A binder for this site on fluoroacetyl-CoA thioesterase, from Pseudomonadota, must cover two kinds of surface at once. A helix rich in alanine and glycine offers little side chain to grip, while arginine, lysine and acidic residues on and around it carry charges that are costly to bury without a partner. All structures and binding effects here are computed estimates that experiments would have to confirm.

Target sequence: MALSVGLTNSEEIVVTEALTVPAMAHAFGSFTSMPPVFATAFMVAFAEYACLQLADEHLPPEQRTVGTHVDLSHLAATPIGMRVTANVELVEVEGRKLRYRVECRDEKDVICEGFHERAVIDVAKFGGRLAAKSQAA

Starting binder, an 86-residue minibinder: GEKVNYKEYINPDIVENGLQEAEEQTIGMSPERQIKYLEEDYEQYSKALEDYEEDEQTEEDKKMIKKLEKLLKELKAMIEEVKKKQ

Backbone model:
């Protein structure tokens, strides 16, 4: 199978306490006092997940994708317990560059709109680039 | 023991397609970013070639060395071509 324009994927999660803004305090202390809503960082991660799953369904096991660009708006707050759906569509394929249209909705509103870009990589070669970077002196 | 064995990160298919892959990965990049990407590829493949040259070589290894030498020449030419457009 091959990646082609027009492919879609849909993913669904329920917002848990772990996906809220205060949950980010384990990494960044200032977030502790923030409202307990679906964090923008995790909304972006969820959209990225929906895009990468679409690619994985059409790639051989030697290939994956890595994110290269995020241009997403977070349009509404979502409380704990609410379902969120990500709907993504592959809208451009240019060599190894992939561009997705992204929409996320909770049970009431569109909460995310925009675009995400990913690059197709050979997992082995990508590992070598990282190894070379770690050895640079 | 932390020495990286760069032969482990490549195979004949990767090397055979290496120039095309580099072209495809750099679509839309500024010349500066494209050059950096290509130089990093050149470095990775150069390290792999060094590892092949340092080790005892099978007939398959000799074929890989020739493929790597060709790829390195092509990448160098591509880097120089991009530099002319800056």
């Amino acid at each position: 199978m091959a990646l082609s324009v027009g492919l879609t994927n849909s993913e669904e999660i329920v917002v848990t306490e772990a996906l809220t803004v205060p949950a980010m305090a384990h990494a960044f202390g200032s977030f502790t006092s923030m409202p307990p809503v679906f964090a923008t960082a995790f909304m972006v991660a969820f959209a990225e997940y929906a895009c990468l799953q679409l690619a994985d369904e059409h790639l051989p096991p030697e290939q994956r994708t890595v994110g290269t660009h995020v241009d997403l708006s977070h349009l509404a707050a979502t409380p704990i317990g609410m379902r969120v759906t990500a709907n993504v569509e592959l809208v451009e394929v240019e060599g190894r560059k992939l561009r997705y249209r992204v929409e996320c909705r909770d049970e009431k509103d569109v909460i995310c709109e925009g675009f995400h870009e990913r690059a197709v990589i050979d997992v082995a070669k990508f590992g070598g680039r990282l190894a070379a970077k770690s050895q640079a002196a | 023991g932390e020495k990286v064995n760069y032969k482990e990160y490549i195979n004949p298919d990767i090397v055979e397609n290496g120039l095309q892959e580099a072209e495809e990965q750099t679509i839309g990049m500024s010349p500066e970013r494209q050059i950096k990407y290509l130089e990093e590829d050149y470095e990775q493949y150069s390290k792999a070639l060094e590892d092949y040259e340092e080790d005892e070589q099978t007939e398959e290894d000799k074929k890989m060395i020739k493929k790597l030498e060709k790829l390195l020449k092509e990448l160098k030419a591509m880097i120089e071509e991009v530099k002319k457009k800056q």

The binder meets the target with its opening loop and first two helices. The loop lies along the target's helix from Ala124 to Gln135. The first helix reaches the target's Arg96, Asp122 and Lys125, and the second presents acidic side chains to the target's Lys125 and Arg129. Each design is built on the best design so far and compared with it.

The first design puts methionine in place of Gln25, on the binder's first helix: a probable improvement. Glutamine packs against the target's Arg96 and hydrogen-bonds to the backbone of Val120. Methionine gives up that bond, keeps Arg96 and reaches the target's Ala119. A flexible, nonpolar chain may suit this spot better than an amide, which must shed water to bind. Met25 is carried forward.

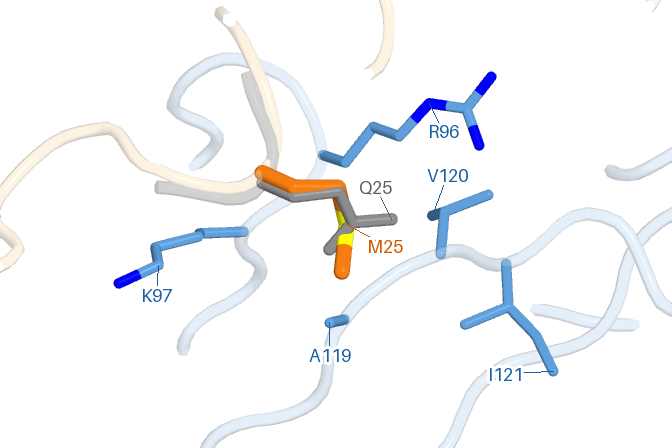
Methionine in place of Gln25 near the target's Arg96, Ala119 and Val120, with the old side chain gray, the new one orange and target residues blue. Only one of the repeated predictions is pictured each time, with dashes for its possible hydrogen bonds; the discussion ignores those that don't recur across predictions.

A design with phenylalanine in place of Met25, phenylalanine in place of Gln44 and alanine in place of Lys67 should bind about as well as the best design so far. Phe25 keeps the target's Ala119 but leaves Arg96. Phe44, on the second helix, trades a hydrogen bond to the backbone of the target's Lys125 for packing against Arg129. Position 67 has no lasting contact either way. Gains and losses may cancel, and none of these substitutions is kept.

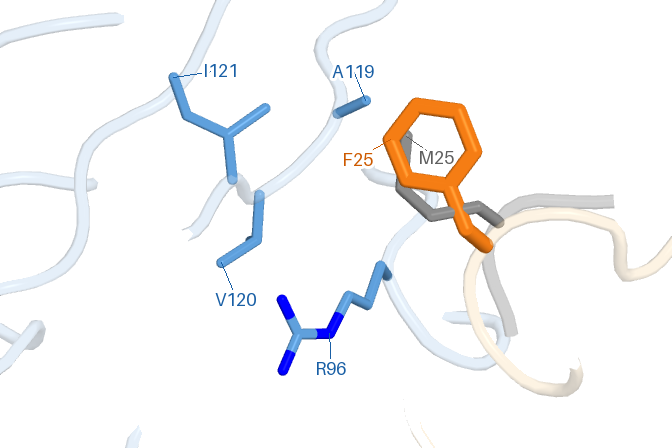
Phenylalanine in place of Met25, beside the target's Arg96 and Ala119.

With leucine in place of Gln44, predicted binding is better. The hydrogen bond to the target's Lys125 backbone gives way to packing on that residue, the contact with Gly128 remains, and the binder's Tyr45 gains a hydrogen bond to Lys125. Glycine leaves a helix surface exposed, and leucine plausibly covers it well. Leu44 is retained.

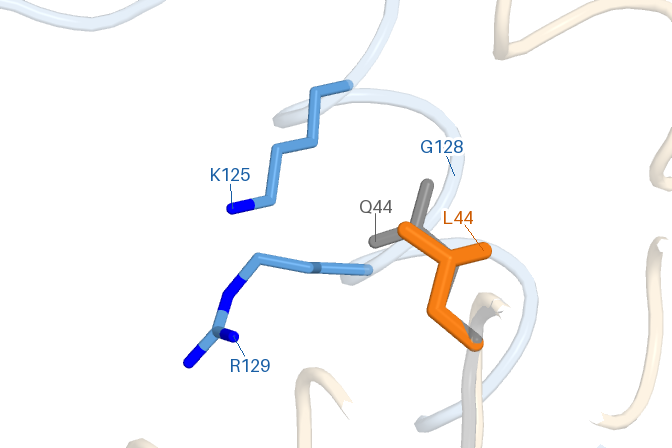
Leucine in place of Gln44, facing the target's Lys125, Gly128 and Arg129.

Set against the best design so far, the variant with methionine in place of Leu44 ranks lower for predicted binding. It keeps the target's Lys125 and Gly128 and adds Ala132, so the contacts do not explain the decline. Immobilizing a more flexible chain may cost more than the extra reach returns. Leucine stays.

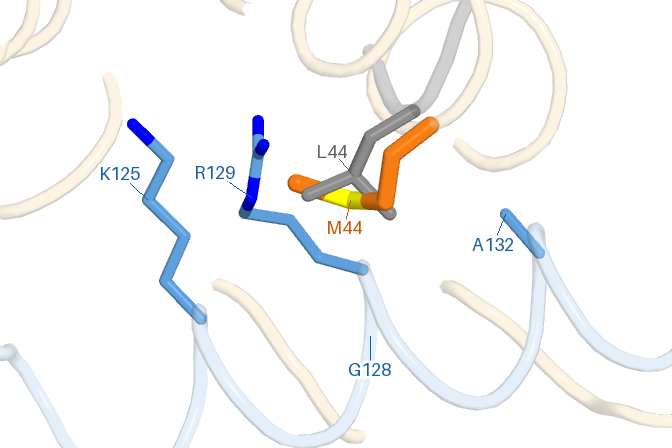
Methionine in place of Leu44, with the target's Lys125, Gly128 and Ala132.

Given phenylalanine in place of Glu21, tyrosine in place of Glu40 and glutamate in place of Tyr45, the binder is expected to fall far behind the best design so far. No reliable bound arrangement emerges, so only the old contacts can be read. The binder's Glu21 forms a salt bridge with the target's Lys125, Glu40 forms one with Arg129, and Tyr45 packs and hydrogen-bonds against Lys125. Disturbing the partners of both basic residues together may be too much, though no single substitution can be blamed. All are dropped.

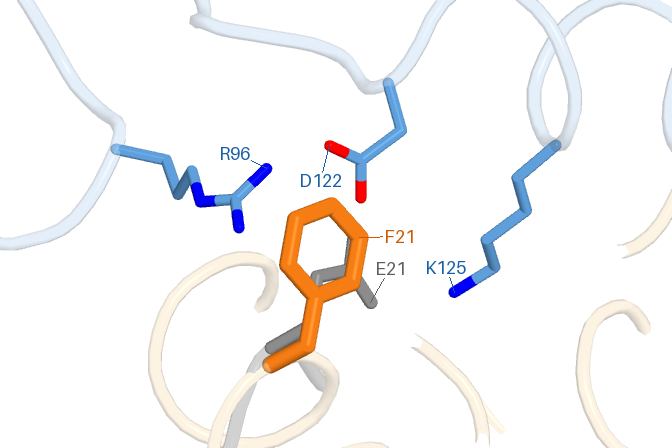
Phenylalanine in place of Glu21, laid onto the earlier design's pose near the target's Arg96, Asp122 and Lys125.

With isoleucine in place of Val4, glutamate in place of Asp13 and aspartate in place of Glu21, modelled binding is about the same. Ile4 touches the target's Ala131 and Gln135 just as valine does, and position 13 stays clear of the target. Asp21 loses glutamate's packing but forms salt bridges with both Arg96 and Lys125 of the target, while still sitting near the like charge of Asp122. These conservative changes are not adopted.

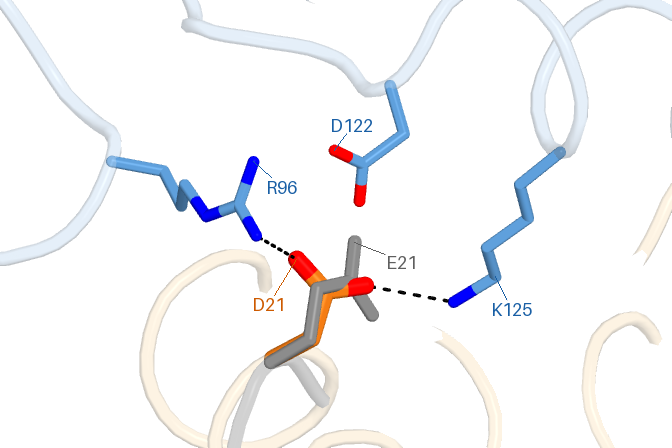
Aspartate in place of Glu21, among the target's Arg96, Asp122 and Lys125.

Next come threonine in place of Ile14, tyrosine in place of Glu21 and phenylalanine in place of Tyr45: a probable impairment. Thr14 touches the target's Asp122 where isoleucine touches Lys125. Tyr21 packs on Arg96 and Asp122 but gives up the salt bridge to Lys125, and Phe45 lacks the hydroxyl that bonds to that same lysine. Each substitution takes something from the target's Lys125, which may explain the combined loss. The design is set aside.

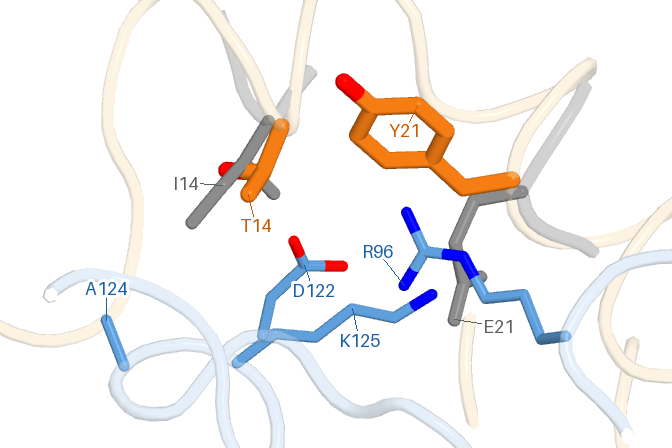
Tyrosine in place of Glu21 and threonine in place of Ile14, near the target's Arg96, Asp122 and Lys125.

The mutant with threonine in place of Tyr9, aspartate in place of Glu21 and tyrosine in place of Asp41 should bind far less avidly than the best design so far. It cannot be placed on the target with confidence. The binder's Tyr9 normally spreads across the target's Ala124, Gly127, Gly128 and Ala131, a patch threonine is probably too small to cover, and Asp41 pairs with both Lys125 and Arg129. Since Asp21 was tolerated in an earlier combination, suspicion falls on the other two substitutions. Nothing is carried forward.

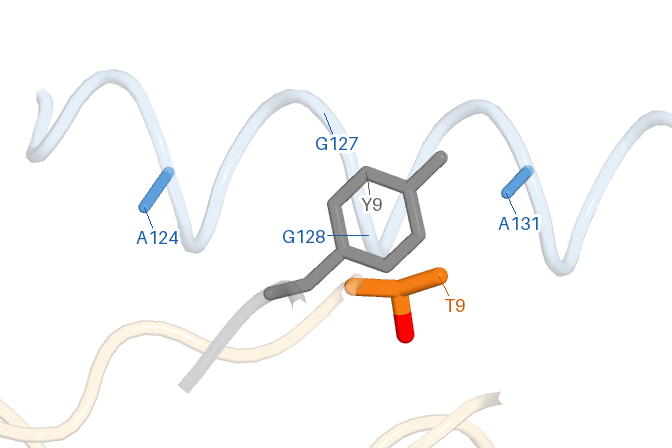
Threonine in place of Tyr9, laid onto the earlier design's pose over the target's Ala124, Gly127, Gly128 and Ala131.

Putting glutamate in place of Gln20 leaves predicted binding essentially unaffected. Neither side chain makes a steady contact with the target. The neighbouring Glu21 gains a salt bridge with the target's Arg96, but without evident benefit, so Gln20 stays.

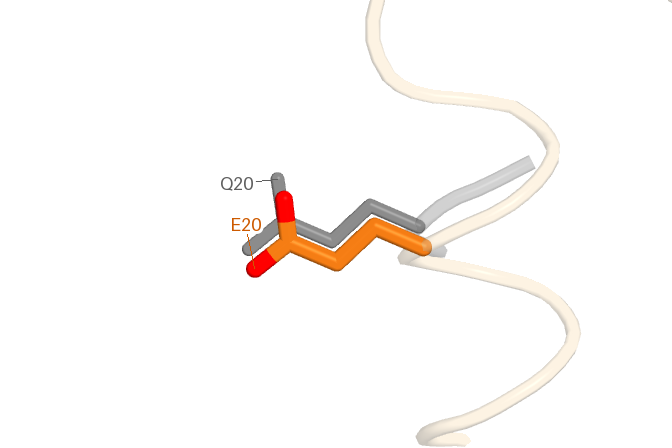
Glutamate in place of Gln20, with no target residue close enough to be drawn.

The variant with isoleucine in place of Tyr37 ranks far below the best design so far for predicted binding. Tyrosine, on the second helix, packs against the target's Arg129, whereas isoleucine only grazes it. The binder's Tyr45 also loses its hydrogen bond to Lys125, Glu21 its packing on that lysine, and Met25 its contact with Ala119. An aromatic ring makes a good platform for arginine, and this one may steady the surrounding interface too. Tyr37 stays.

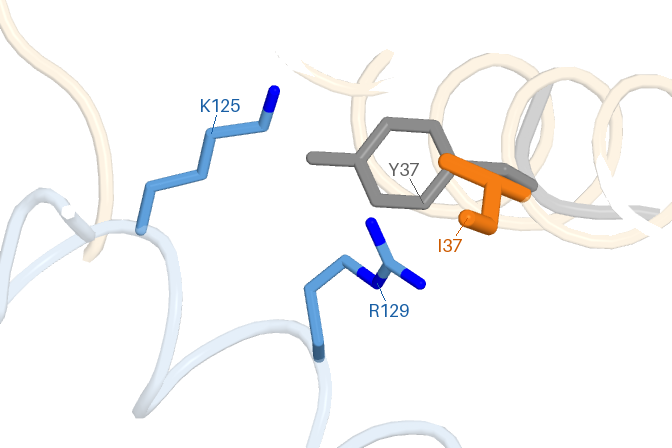
Isoleucine in place of Tyr37, beside the target's Lys125 and Arg129.

Carrying lysine in place of Glu2, tryptophan in place of Glu21 and tyrosine in place of Leu44, the binder is expected to outbind the best design so far. Position 2 only brushes the target's Gln135 before and after. Trp21 gives up a salt bridge but removes an acid from beside the target's Asp122, and packs across Arg96, Ile121, Asp122 and Lys125. Tyr44 adds the target's Arg129 to leucine's contacts.

Elsewhere, the binder's Asn11 and Tyr6 gain hydrogen bonds to Asp122 and the Ala132 backbone, respectively, while Tyr9 and Ile14 lose contacts with Lys125 and Met25 leaves Ala119. The broader aromatic coverage is a plausible cause of the gain, but this design cannot divide the credit. All three substitutions go forward.

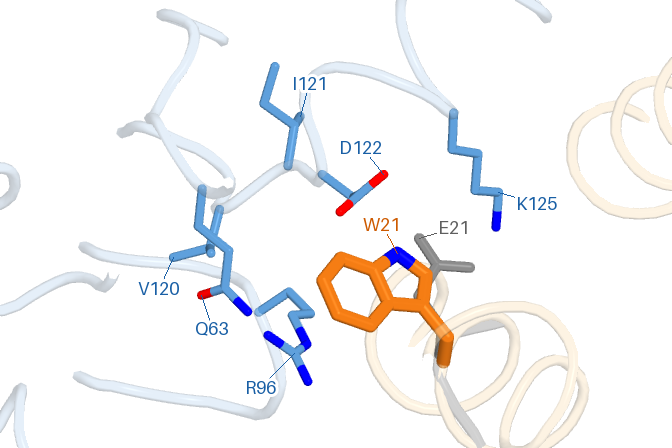
Tryptophan in place of Glu21, among the target's Arg96, Ile121, Asp122 and Lys125.

With glutamate in place of Asp13, valine in place of Ile14 and phenylalanine in place of Lys47, computed binding is stronger. Glu13 approaches the target's Glu62, a pairing of like charges that is unlikely to help, and Val14 keeps isoleucine's contact with Asp122. Phe47, on the second helix, extends lysine's packing on the target's Ala132 to Gln135, although Val4, Tyr9 and Trp21 of the binder each shed some packing. The new ring is an appealing explanation, but it is not tested alone. All three are kept.

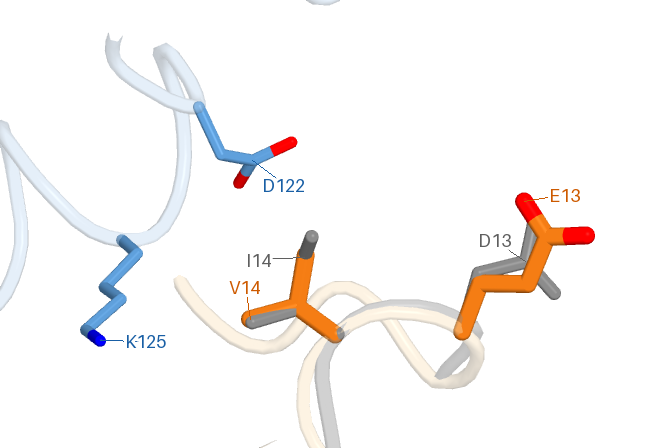
Valine in place of Ile14 and glutamate in place of Asp13, shown with the target's Asp122 and Lys125.

The following design puts glutamate in place of Trp21: a probable impairment, and a large one. Tryptophan by now lies across the target's Gln63, Arg96, Ile121 and Asp122. Glutamate keeps only Arg96 of these and restores the salt bridge with Lys125, while the binder's Asn11 loses its hold on Asp122. This lone reversal isolates position 21 and suggests that broad packing is worth much more here than the ion pair. Trp21 stays.

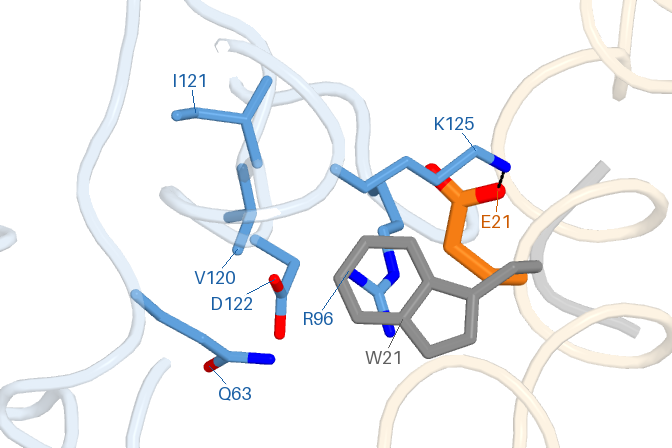
Glutamate in place of Trp21, with the target's Gln63, Arg96, Ile121, Asp122 and Lys125.

The mutant with alanine in place of Glu24 should bind less avidly than the best design so far. Alanine, near the end of the first helix, still packs on the target's loop at Gly95 and Arg96 and keeps the backbone hydrogen bond to Arg96. What disappears is the salt bridge with that arginine, so this charge pair appears to contribute. Glu24 is retained.

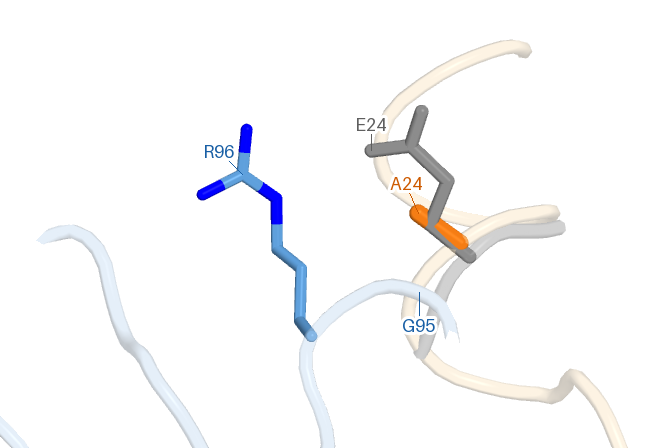
Alanine in place of Glu24, beside the target's Gly95 and Arg96.

With arginine in place of Met25, predicted binding is far worse. Methionine rests against the target's Arg96, and the variant yields no dependable model of the complex. Bringing a positive charge up to another arginine, in a spot that accepts nonpolar packing, is a likely cause. The substitution is discarded.

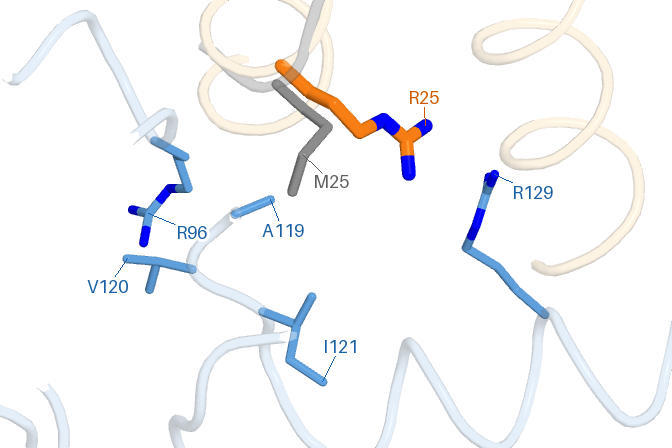
Arginine in place of Met25, laid onto the earlier design's pose near the target's Arg96, Ala119 and Val120.

Compared with the best design so far, the variant with lysine in place of Leu19, glutamate in place of Trp21 and lysine in place of Phe47 ranks far lower for predicted binding. Position 19 stays off the target. Glu21 holds only the target's Lys125, Lys47 loses the ring's contacts with Ala132 and Gln135, and the binder's Tyr6 loses hydrogen bonds to Ala131 and Gln135. Removing Trp21 is very damaging by itself, so this says little about Phe47. None is kept.

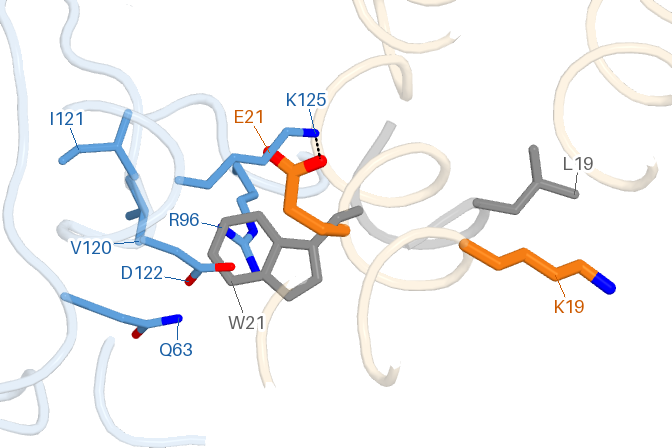
Glutamate in place of Trp21 and lysine in place of Leu19, shown with the target's Arg96, Asp122 and Lys125.

With glutamate in place of Trp21, leucine in place of Tyr44 and glutamine in place of Asp51, the binder is expected to underperform the best design so far. Glu21 again exchanges broad packing for a salt bridge to the target's Lys125. Leu44 keeps Gly128 and Arg129 but leaves that lysine, and position 51 has no steady contact. The loss is smaller than with Glu21 alone, for reasons the contacts leave unclear. This design is also dropped.

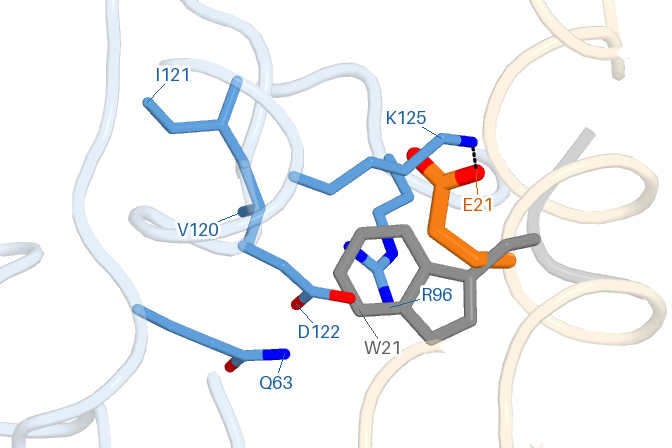
Glutamate in place of Trp21, near the target's Gln63, Arg96, Ile121 and Lys125.

With phenylalanine in place of Tyr6, aspartate in place of Glu40 and leucine in place of Phe47, modelled binding is about the same. Phe6 loses tyrosine's hydrogen bonds but still packs on the target's Ala131, Ala132 and Gln135. The shorter Asp40 loses the salt bridge to Arg129, and Leu47 touches only Ala132, while the binder's Tyr9 regains Ala131. The lost interactions seem dispensable, at least in this combination. The best design so far is unchanged.

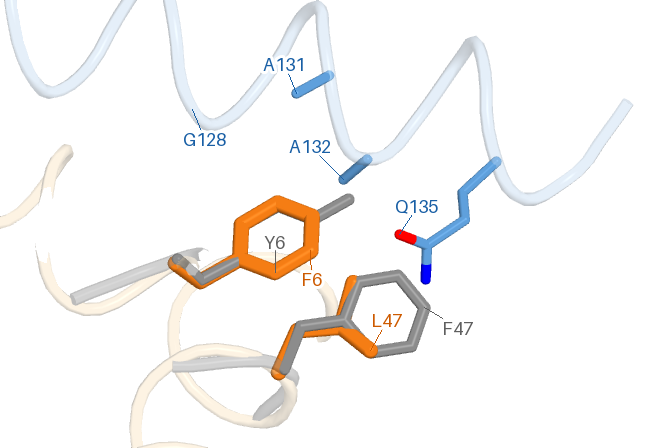
Phenylalanine in place of Tyr6 and leucine in place of Phe47, along the target's Ala131, Ala132 and Gln135.

Then comes valine in place of Met25: a probable impairment. Both side chains pack on the target's Arg96, and the binder's Glu24 and Tyr37 even gain contacts, so the contacts alone do not account for the result. Valine is shorter and branches next to the backbone, which may fill the space less well and suits a helix less. Met25 stays.

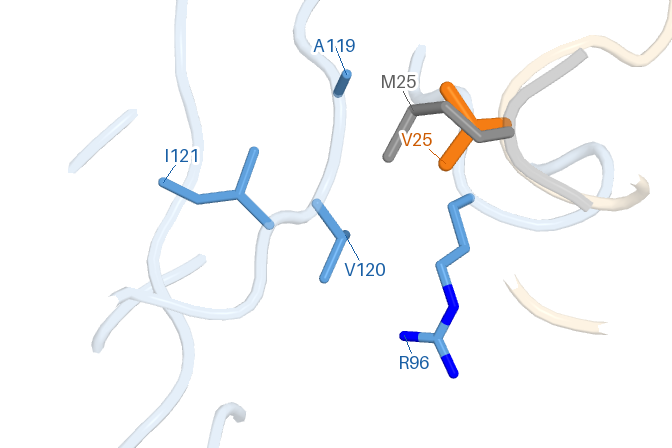
Valine in place of Met25, beside the target's Arg96, Ala119 and Val120.

The best design overall is the one that introduced Glu13, Val14 and Phe47, on top of Lys2, Trp21, Met25 and Tyr44. It is predicted to bind far better than the starting binder, and its interface is modelled with confidence.

Final sequence: GKKVNYKEYINPEVVENGLQWAEEMTIGMSPERQIKYLEEDYEYYSFALEDYEEDEQTEEDKKMIKKLEKLLKELKAMIEEVKKKQ

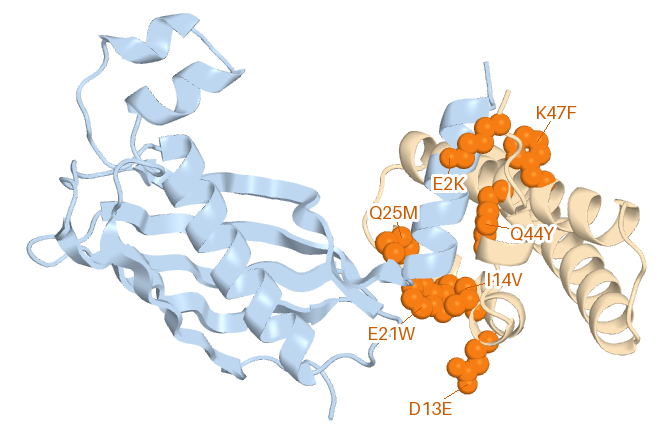
The whole final complex, with the target pale blue, the binder pale orange and the side chains that differ from the start as orange spheres.

For this target, the predictions favor broad packing supported by a few well-placed acids. The clearest preferences, each tested alone, are for the binder's Trp21 across the target's Gln63, Arg96, Ile121 and Asp122, Tyr37 against Arg129, a long, nonpolar Met25 beside Arg96, and Glu24 paired with that same arginine. At binder position 44, over the target's Gly128, leucine is favored above glutamine or methionine, and tyrosine serves within the best combination. Tyr9 on the target's small helical residues and Asp41 between Lys125 and Arg129 also look worth preserving, though they were only changed together. Binder positions 6, 40 and 47 appear to tolerate similar side chains.

The predictions disfavor glutamate in exchange for Trp21, arginine or valine at binder position 25, alanine at 24, isoleucine at 37, and stripping several partners from the target's Lys125 and Arg129 at once.